Client: What should I make of the asparagine in the loop just after the target's first helix?

Consultant: It sits beside a phenylalanine at one end of the site on MobC, a mobilization protein from Gammaproteobacteria. At the other end, a helix presents a histidine, a glutamine and two arginines. Every structure and binding outcome discussed here is computed, not measured.

Client: The target sequence is: MNVKDIEYLRQLVNRFSGFNSPTDTQKLLIALGNKKDRTAEDDKKVSILLKAEKKAEELHTARQKARDLVGAEKQAARKLETRKKVIWGSALKTASISNPKIAQLMRKLYDEGYVSDKDKDAVKGDYEAIPSSSIP

The starting design, an 84-residue minibinder, is: SKKMSVDEIIEIMIKVFKKYSDDEEDLEDAIYDFEKAAGKVKKKSGGSSEEYAKELIKYAIKAMMKFGINAEKAFKDIMKQLSQ

Predicted structure:
Amino acid sequence: MNVKDIEYLRQLVNRFSGFNSPTDTQKLLIALGNKKDRTAEDDKKVSILLKAEKKAEELHTARQKARDLVGAEKQAARKLETRKKVIWGSALKTASISNPKIAQLMRKLYDEGYVSDKDKDAVKGDYEAIPSSSIP
Amino acid sequence: SKKMSVDEIIEIMIKVFKKYSDDEEDLEDAIYDFEKAAGKVKKKSGGSSEEYAKELIKYAIKAMMKFGINAEKAFKDIMKQLSQ
């Protein structure tokens, strides 16, 4: 085995020896890595297991990168949805200053339960500033 | 009421990961990362069972959040089992 494979084997044996519930593959790597006099067949087994473990590490890293990407896409979608709500809410409030029908719509949204009970205090001042009726 | 070994605490956390995971690959990744961190905690000397538990809880939460295990339910279950 080359120097890099020997160092990788030692690294893995040290790591997996600390596991409480190592897998069967990890147990075999520990047993072979601690073996005093490895045969040529033992070294073939180690080579196979080291290659498999290197692939597993690459897959672990790749899956983490994929999860990070999906999380970023979900966060961007949530930020856009929040921005849309702010844009439409701001437009509604601006229009309500000069358009009595829109102001009455805001009052109806408050009265009809579209503003949640826990949020009513935050907008109560705006609500109270709107006359009770604007339609003759 | 009974002091738990570091190994017993780790086993509880791995069992909880298994209970609240809905994806075998994410579970394997979470266990791998947690066991790697827990192995380093076990190599520290001089800590009490409670100090090891606090550090292990931190690493368990990190692994669960990183790999999509339901951390809120899992954490409640861990704390319930550690308090017995």
């Amino acid at each position: 085995m080359n120097v890099k494979d020997i160092e990788y084997l030692r690294q893995l044996v040290n790591r997996f020896s600390g596991f409480n519930s190592p897998t069967d593959t990890q147990k075999l790597l520990i047993a072979l890595g601690n073996k005093k006099d490895r045969t040529a067949e033992d070294d073939k087994k180690v080579s196979i297991l080291l290659k498999a473990e290197k692939k597993a590490e690459e897959l672990h890293t790749a899956r983490q990168k994929a999860r990070d990407l999906v999380g970023a896409e979900k966060q961007a979608a949530r930020k856009l949805e929040t921005r849309k709500k702010v844009i439409w809410g701001s437009a509604l409030k601006t229009a309500s200053i000069s358009n009595p029908k829109i102001a009455q719509l805001m009052r109806k949204l408050y009265d009809e339960g579209y503003v949640s009970d826990k949020d009513k205090d935050a907008v109560k001042g705006d609500y109270e500033a709107i006359p009770s009726s604007s339609i003759p | 009421s009974k002091k738990m070994s570091v190994d017993e605490i780790i086993e509880i956390m791995i069992k909880v990961f298994k209970k609240y995971s809905d994806d075998e690959e994410d579970l394997e990744d979470a266990i791998y990362d947690f066991e790697k961190a827990a192995g380093k905690v076990k190599k520290k000397s001089g800590g009490s069972s409670e100090e090891y538990a606090k550090e292990l809880i931190k690493y368990a939460i990190k692994a669960m959040m990183k790999f999509g295990i339901n951390a809120e339910k899992a954490f409640k279950d861990i704390m319930k089992q550690l308090s017995q």

Each mutant is compared with the incumbent, the best binder so far. What happens with aspartate in place of the binder's Gly68?

Consultant: This loop glycine only grazes the target's Arg67. The mutation is predicted to be tolerated, but the incumbent stays. Asp68 finds no lasting contact, so its charge apparently goes unused.

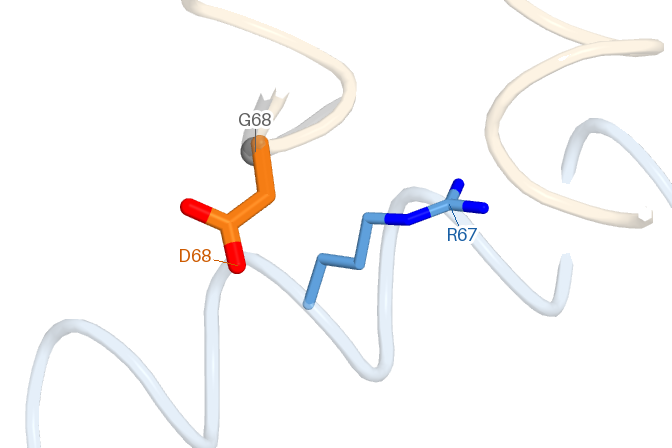
Aspartate in place of Gly68 near the target's Arg67, with old side chains gray, new ones orange and target residues blue. Each close-up shows one of several predicted models, with close polar atoms joined by dashes; the text goes by what most predictions agree on, which may be fewer bonds.

Client: And serine in place of Lys42?

Consultant: Lys42, on the binder's second helix, hydrogen bonds to the target's Asn20 and the backbone of Gly18. Computed binding goes down sharply, and no reliable pose emerges. Serine is probably too short to reach those partners.

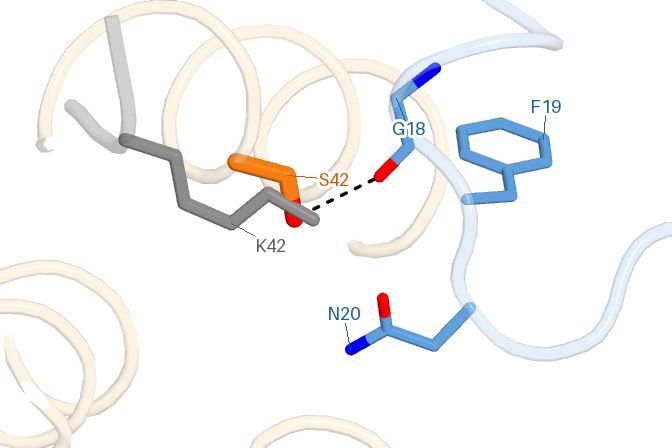
Serine in place of Lys42, with the target's Gly18, Phe19 and Asn20.

Client: What about glutamine in place of Glu11, methionine in place of Tyr32 and arginine in place of Glu35, together?

Consultant: Glu11, on the first helix, brushes the target's Asn20. On the second, Tyr32 hydrogen bonds to the target's Arg15 and rests against Phe16 and Phe19. Glu35 lies against that same Phe19 and Asn20, bonding to the backbone of Asn20 and Ser21.

This mutant underperforms badly in silico, with no trustworthy pose. Losing an aromatic ring and reversing a charge could each disrupt the fit, but their effects cannot be separated here.

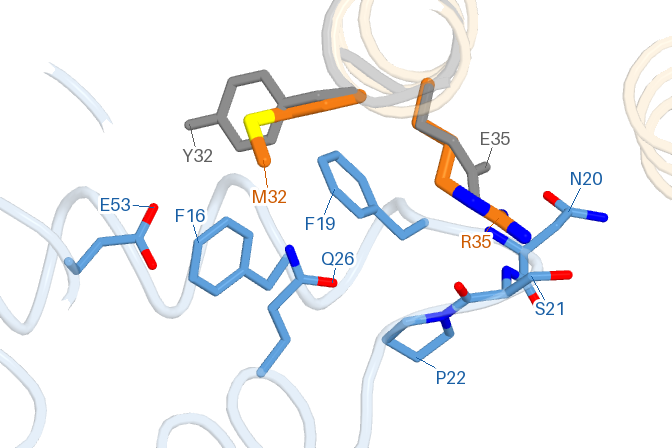
Methionine in place of Tyr32 and arginine in place of Glu35, overlaid on the incumbent's pose near the target's Phe16, Phe19, Asn20 and Ser21.

Client: How does asparagine in place of the binder's Phe67 fare?

Consultant: That ring, on the third helix, leans on the target's His60. The mutation is predicted to be advantageous, making this the new incumbent. Asn67 hydrogen bonds to the target's Arg67 and packs against it. The binder's Asp29 gains packing and a salt bridge with that arginine too, and its Asp33 bonds to the target's Gln64. A small amide seems to suit this polar patch better than a bulky hydrophobic ring.

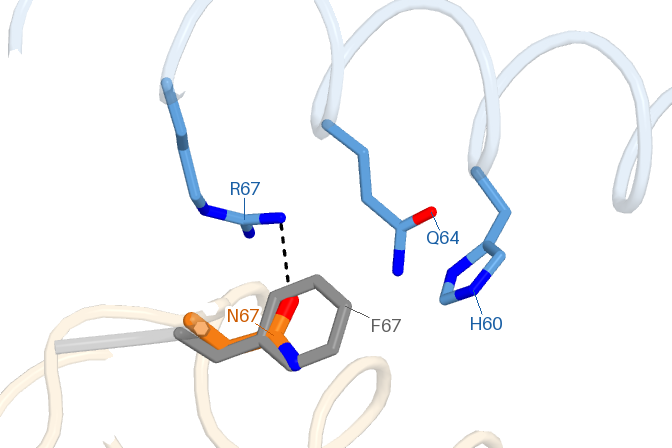
Asparagine in place of the binder's Phe67, with the target's His60, Gln64 and Arg67.

Client: Suppose we put glutamine in place of Glu35.

Consultant: Glu35 nestles against the target's Phe19 and Asn20 and bonds to the loop backbone. Computed binding goes up, and the mutation is carried forward. Gln35 keeps the backbone bonds to Asn20 and Ser21 and now packs against Phe19 and Ser21, while the binder's Asn67 gains a bond to the target's Gln64. A neutral amide probably costs less to shield from water than a carboxylate, and it can donate hydrogen bonds as well as accept them.

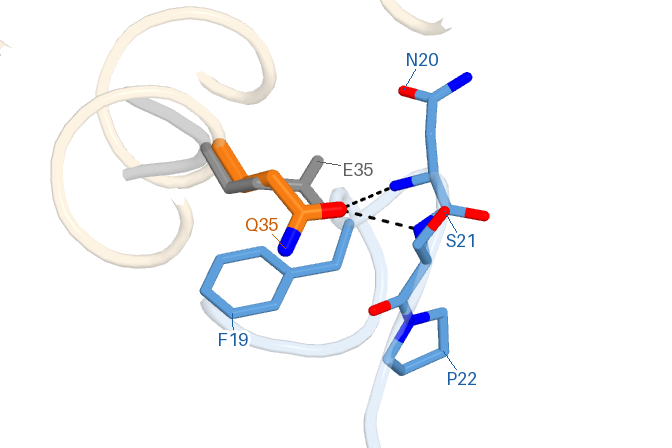
Glutamine in place of Glu35, with the target's Phe19, Asn20, Ser21 and Pro22.

Client: What comes of combining valine in place of Ile10, arginine in place of Glu28 and alanine in place of Gly39?

Consultant: Ile10 rests on the target's Asn20, Glu28 has no steady partner, and Gly39 skims the target's Gly18. The combination is predicted to be damaging and is dropped. Val10 still meets Asn20 and Ala39 packs against Gly18, but Arg28 brings positive charge near the target's Arg63. The binder's Glu25 and Asp26 gain salt bridges to Arg63, while its bonds to the target's Gln64 from Asp33 and to Asn14 from Lys43 disappear. Repulsion is a plausible cause, though this mutant does not isolate it.

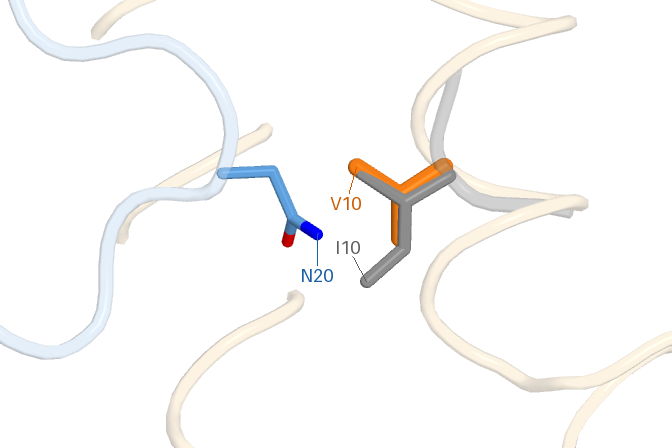
Valine in place of Ile10, with the target's Asn20.

Client: And glutamine in place of Lys43?

Consultant: In the incumbent, Lys43 hydrogen bonds to both the side chain and backbone of the target's Asn14. Computed binding holds steady, so the lysine stays. Gln43 hardly reaches Asn14, and the binder's Asn67 loses its bond to the target's Gln64, which suggests these bonds contribute little.

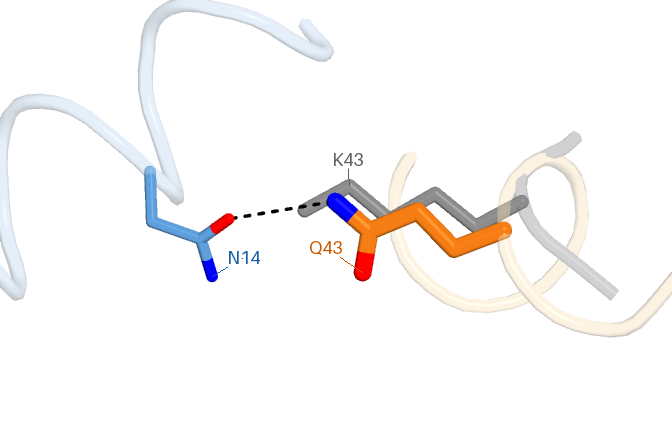
Glutamine in place of Lys43, with the target's Asn14.

Client: What does glutamate in place of Asp29 do?

Consultant: Asp29, on the second helix, forms salt bridges with the target's Arg63 and Arg67, packs against Arg67 and His60, and hydrogen bonds to that histidine. The mutant underperforms in silico. Glu29 keeps both bridges but loses the hydrogen bond, and its packing shifts from Arg67 to Arg63. The binder's Asn67 also stops packing against the target's Arg67. New bridges to Arg63 from the binder's Glu25 and Asp26 do not compensate, so length seems to matter here as well as charge.

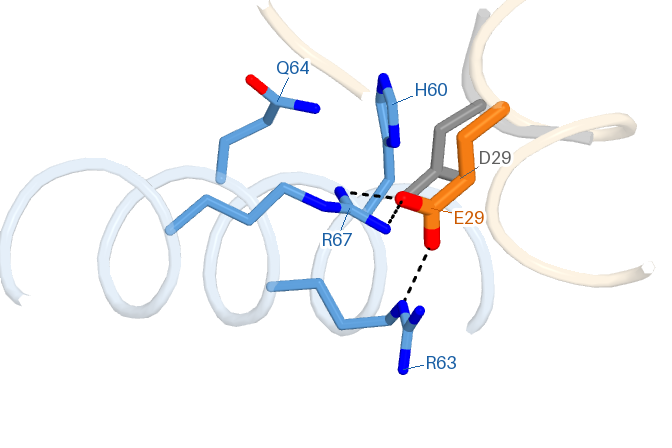
Glutamate in place of Asp29, with the target's His60, Arg63, Gln64 and Arg67.

Client: How about alanine in place of Ile10?

Consultant: The isoleucine sits against the target's Asn20. Computed binding goes down, and the incumbent stands. Ala10 scarcely touches the asparagine, so a single methyl group is probably too little to support it.

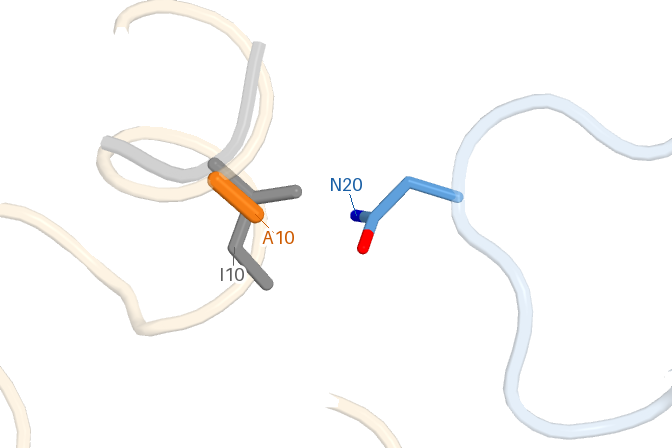
Alanine in place of Ile10, with the target's Asn20.

Client: And histidine in place of Lys36?

Consultant: Lys36, on the second helix, lies along the target's Arg15, bringing two positive charges close. The mutant runs level with the incumbent in silico and is not kept. His36 preserves the packing without the like charge, which suggests the repulsion costs little.

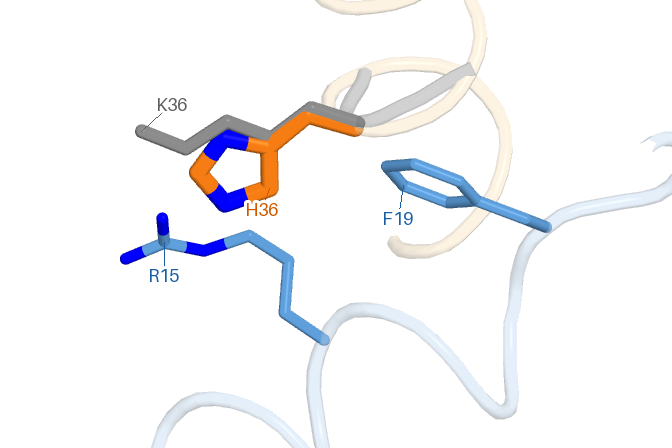
Histidine in place of Lys36, with the target's Arg15 and Phe19.

Client: What happens with arginine in place of Tyr32?

Consultant: Tyr32 lies against the target's Phe16 and Phe19 and bonds to Arg15. The mutation is predicted to be severely damaging, and the binder has no dependable pose. Arginine likely replaces the aromatic packing poorly while putting positive charge beside Arg15.

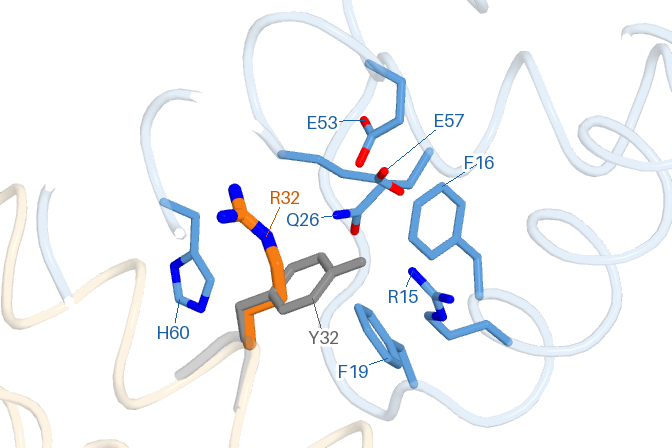
Arginine in place of Tyr32, overlaid on the incumbent's pose near the target's Arg15, Phe16 and Phe19.

Client: Take aspartate in place of Glu11, aspartate in place of Glu25 and valine in place of Ala53.

Consultant: Glu25, on the second helix, rests against the target's Arg63. Neither Glu11 nor the third helix's Ala53 has a steady contact at this stage. The mutant outperforms the incumbent in silico, and all three mutations are carried forward.

Asp11 hydrogen bonds to the target's Asn20, Asp25 still meets Arg63, and Val53 has no lasting target contact. The backbones of the binder's Asp7 and Lys66 gain bonds to the target's Asn20 and Gln64 respectively, while Asp33 and Asn67 lose theirs to Gln64. A closer hold on Asn20 may explain the gain, but no single mutation can be credited.

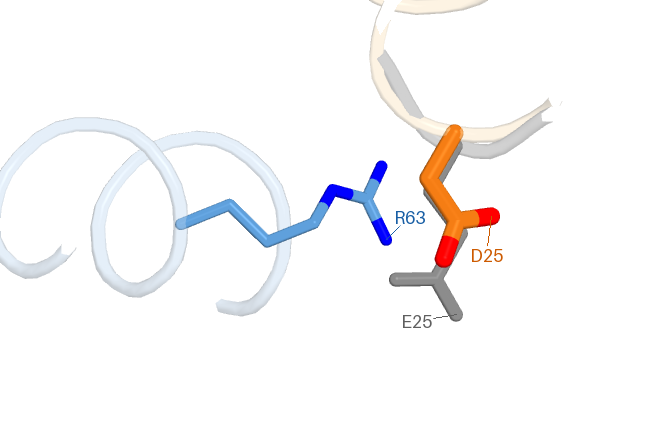
Aspartate in place of Glu25, with the target's Arg63.

Client: What about alanine in place of Gly39, alone?

Consultant: Gly39 only just meets the target's Gly18. The mutation is predicted to be tolerated, and the incumbent remains. Ala39 packs against Gly18, while the binder's Lys66 loses its backbone bond to the target's Gln64. There seems to be room for a methyl group but no net reward.

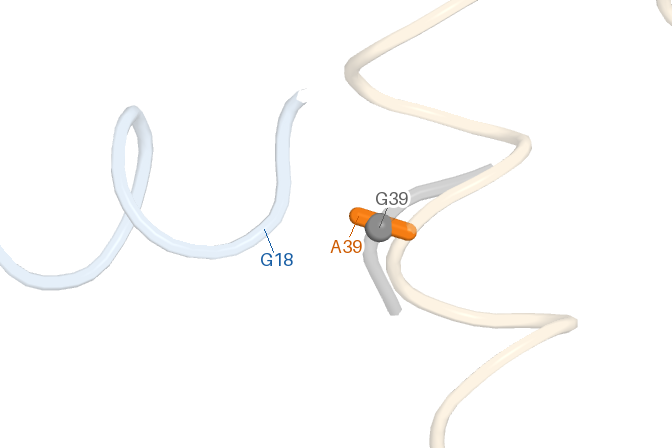
Alanine in place of Gly39, with the target's Gly18.

Client: And asparagine in place of Asp7?

Consultant: Asp7, on the first helix, bonds to the target's Asn20 through its own backbone. Computed binding goes down steeply, leaving no credible pose. The contacts do not explain this, since asparagine has the same backbone. The negative charge may matter indirectly.

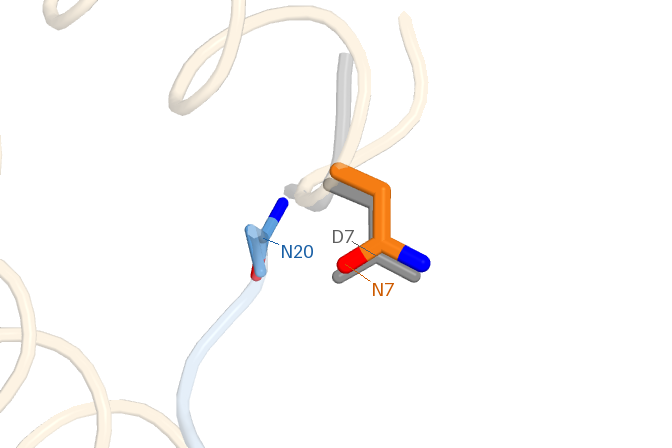
Asparagine in place of Asp7, overlaid on the incumbent's pose beside the target's Asn20.

Client: What about serine in place of Asp29, arginine in place of Tyr32 and isoleucine in place of Lys66?

Consultant: Asp29 bridges the target's Arg63 and Arg67, Tyr32 covers its two phenylalanines, and Lys66 packs against its Gln64 with a backbone bond. The mutant underperforms by a wide margin in silico and adopts a different pose. Ser29 barely reaches the target's His60, and Ile66 has no steady partner. Arg32 bonds to His60 and lies against it, Glu57 and the like-charged Arg15. The arginine mutation is predicted to be severely damaging alone, so the other two cannot be judged.

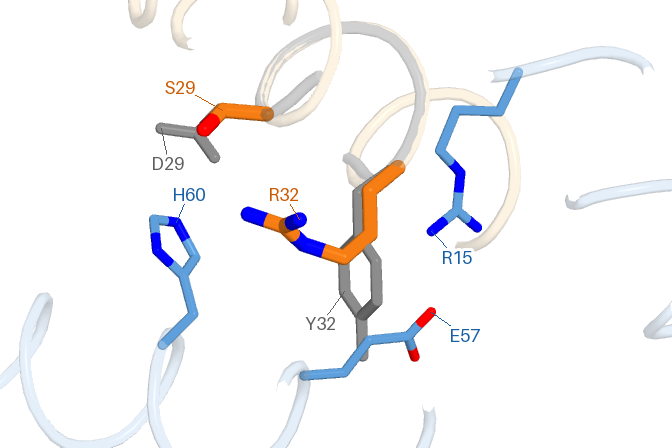
Arginine in place of Tyr32 and serine in place of Asp29, with the old binder overlaid on the new pose near the target's Arg15, Glu57 and His60.

Client: How does valine in place of Lys36 fare?

Consultant: The lysine lies against the target's Arg15. Computed binding is essentially unchanged, and the mutation is not adopted. Val36 touches both Arg15 and Phe19, so this position appears to accept quite different side chains that maintain some packing.

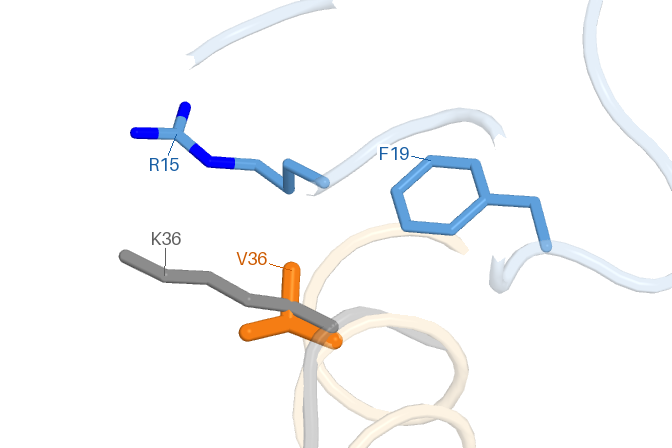
Valine in place of Lys36, with the target's Arg15 and Phe19.

Client: And aspartate in place of Lys66?

Consultant: Lys66, on the third helix, packs against the target's Gln64 and bonds to it through the backbone. The charge reversal is predicted to be tolerated, without displacing the incumbent. Asp66 merely brushes the target's Gln64 and Arg67, so the lysine's contacts look dispensable.

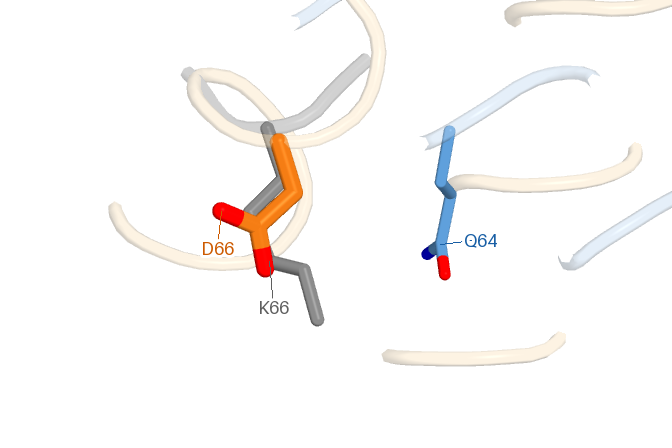
Aspartate in place of Lys66, with the target's Gln64.

Client: What of glutamate in place of Asp77?

Consultant: Asp77, on the fourth helix, has no steady contact with the target. Computed binding stays about the same, as does the incumbent. Glu77 makes no contact either, presumably being too far away.

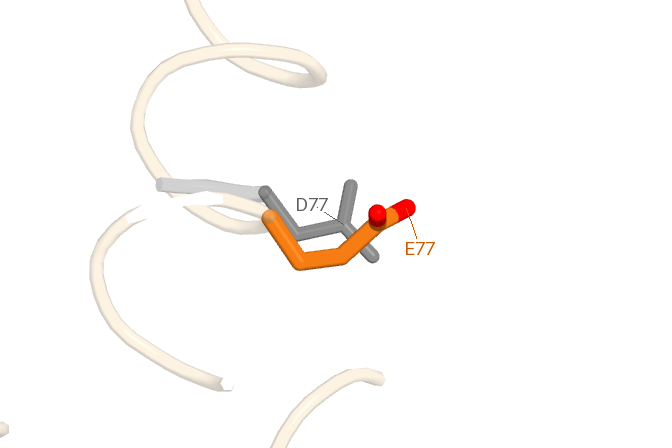
Glutamate in place of Asp77, with no target residue close enough to draw.

Client: And valine in place of Ile10, valine in place of Lys36 and aspartate in place of Lys40?

Consultant: Ile10 meets the target's Asn20, Lys36 meets its Arg15, and Lys40 has no regular partner. The mutant matches the incumbent in silico and is not kept. Val10 retains its packing, Val36 touches Arg15 and Phe19, and Asp40 stays free. With both Val10 and Ala39 appearing tolerable, Arg28 becomes the likelier culprit in their earlier combination, although the incumbent has since changed.

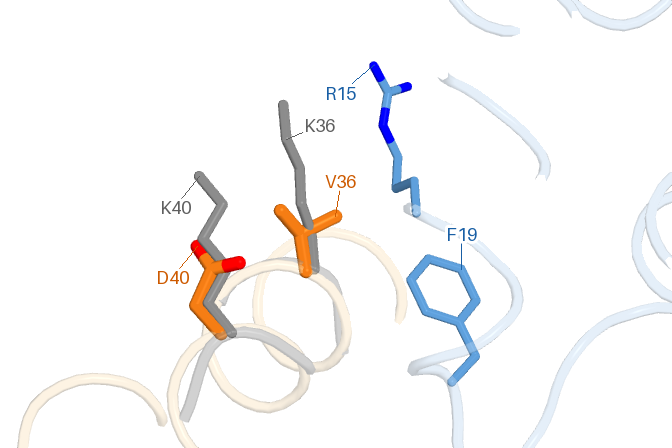
Valine in place of Lys36 and aspartate in place of Lys40, with the target's Arg15 and Phe19.

Client: Which design comes out best overall?

Consultant: The one carrying Asp11, Asp25, Gln35, Val53 and Asn67. Its computed binding is far better than the starting design's, and its interface is predicted with confidence. Its sequence is: SKKMSVDEIIDIMIKVFKKYSDDEDDLEDAIYDFQKAAGKVKKKSGGSSEEYVKELIKYAIKAMMKNGINAEKAFKDIMKQLSQ

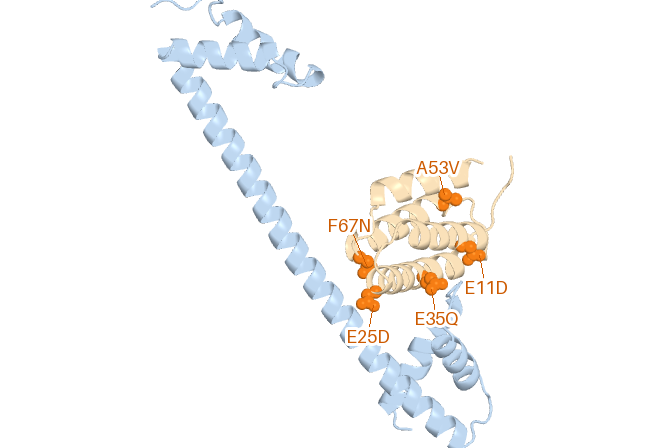
The whole final complex, with the target pale blue, the binder pale orange and side chains that differ from the start as orange spheres.

Client: So what does this target want from a binder?

Consultant: The predictions favor holding two patches. Around the target's Phe19 and Asn20, they favor an aromatic Tyr32, a neutral Gln35 bonding to the loop backbone, a long Lys42, an acidic Asp7 and a branched hydrophobic residue at binder position 10. Asp11 adds a bond there, though its separate value is unknown. Facing the target's His60, Arg63 and Arg67, they favor a short acid at binder position 29, acidic neighbors, and a small amide at position 67.

Binder positions 36, 39, 43, 66, 68 and 77 look forgiving. The predictions argue against arginine at 32, shrinking 10 to alanine or 42 to serine, neutralizing 7, lengthening 29 and, less certainly, placing positive charge near the target's Arg63.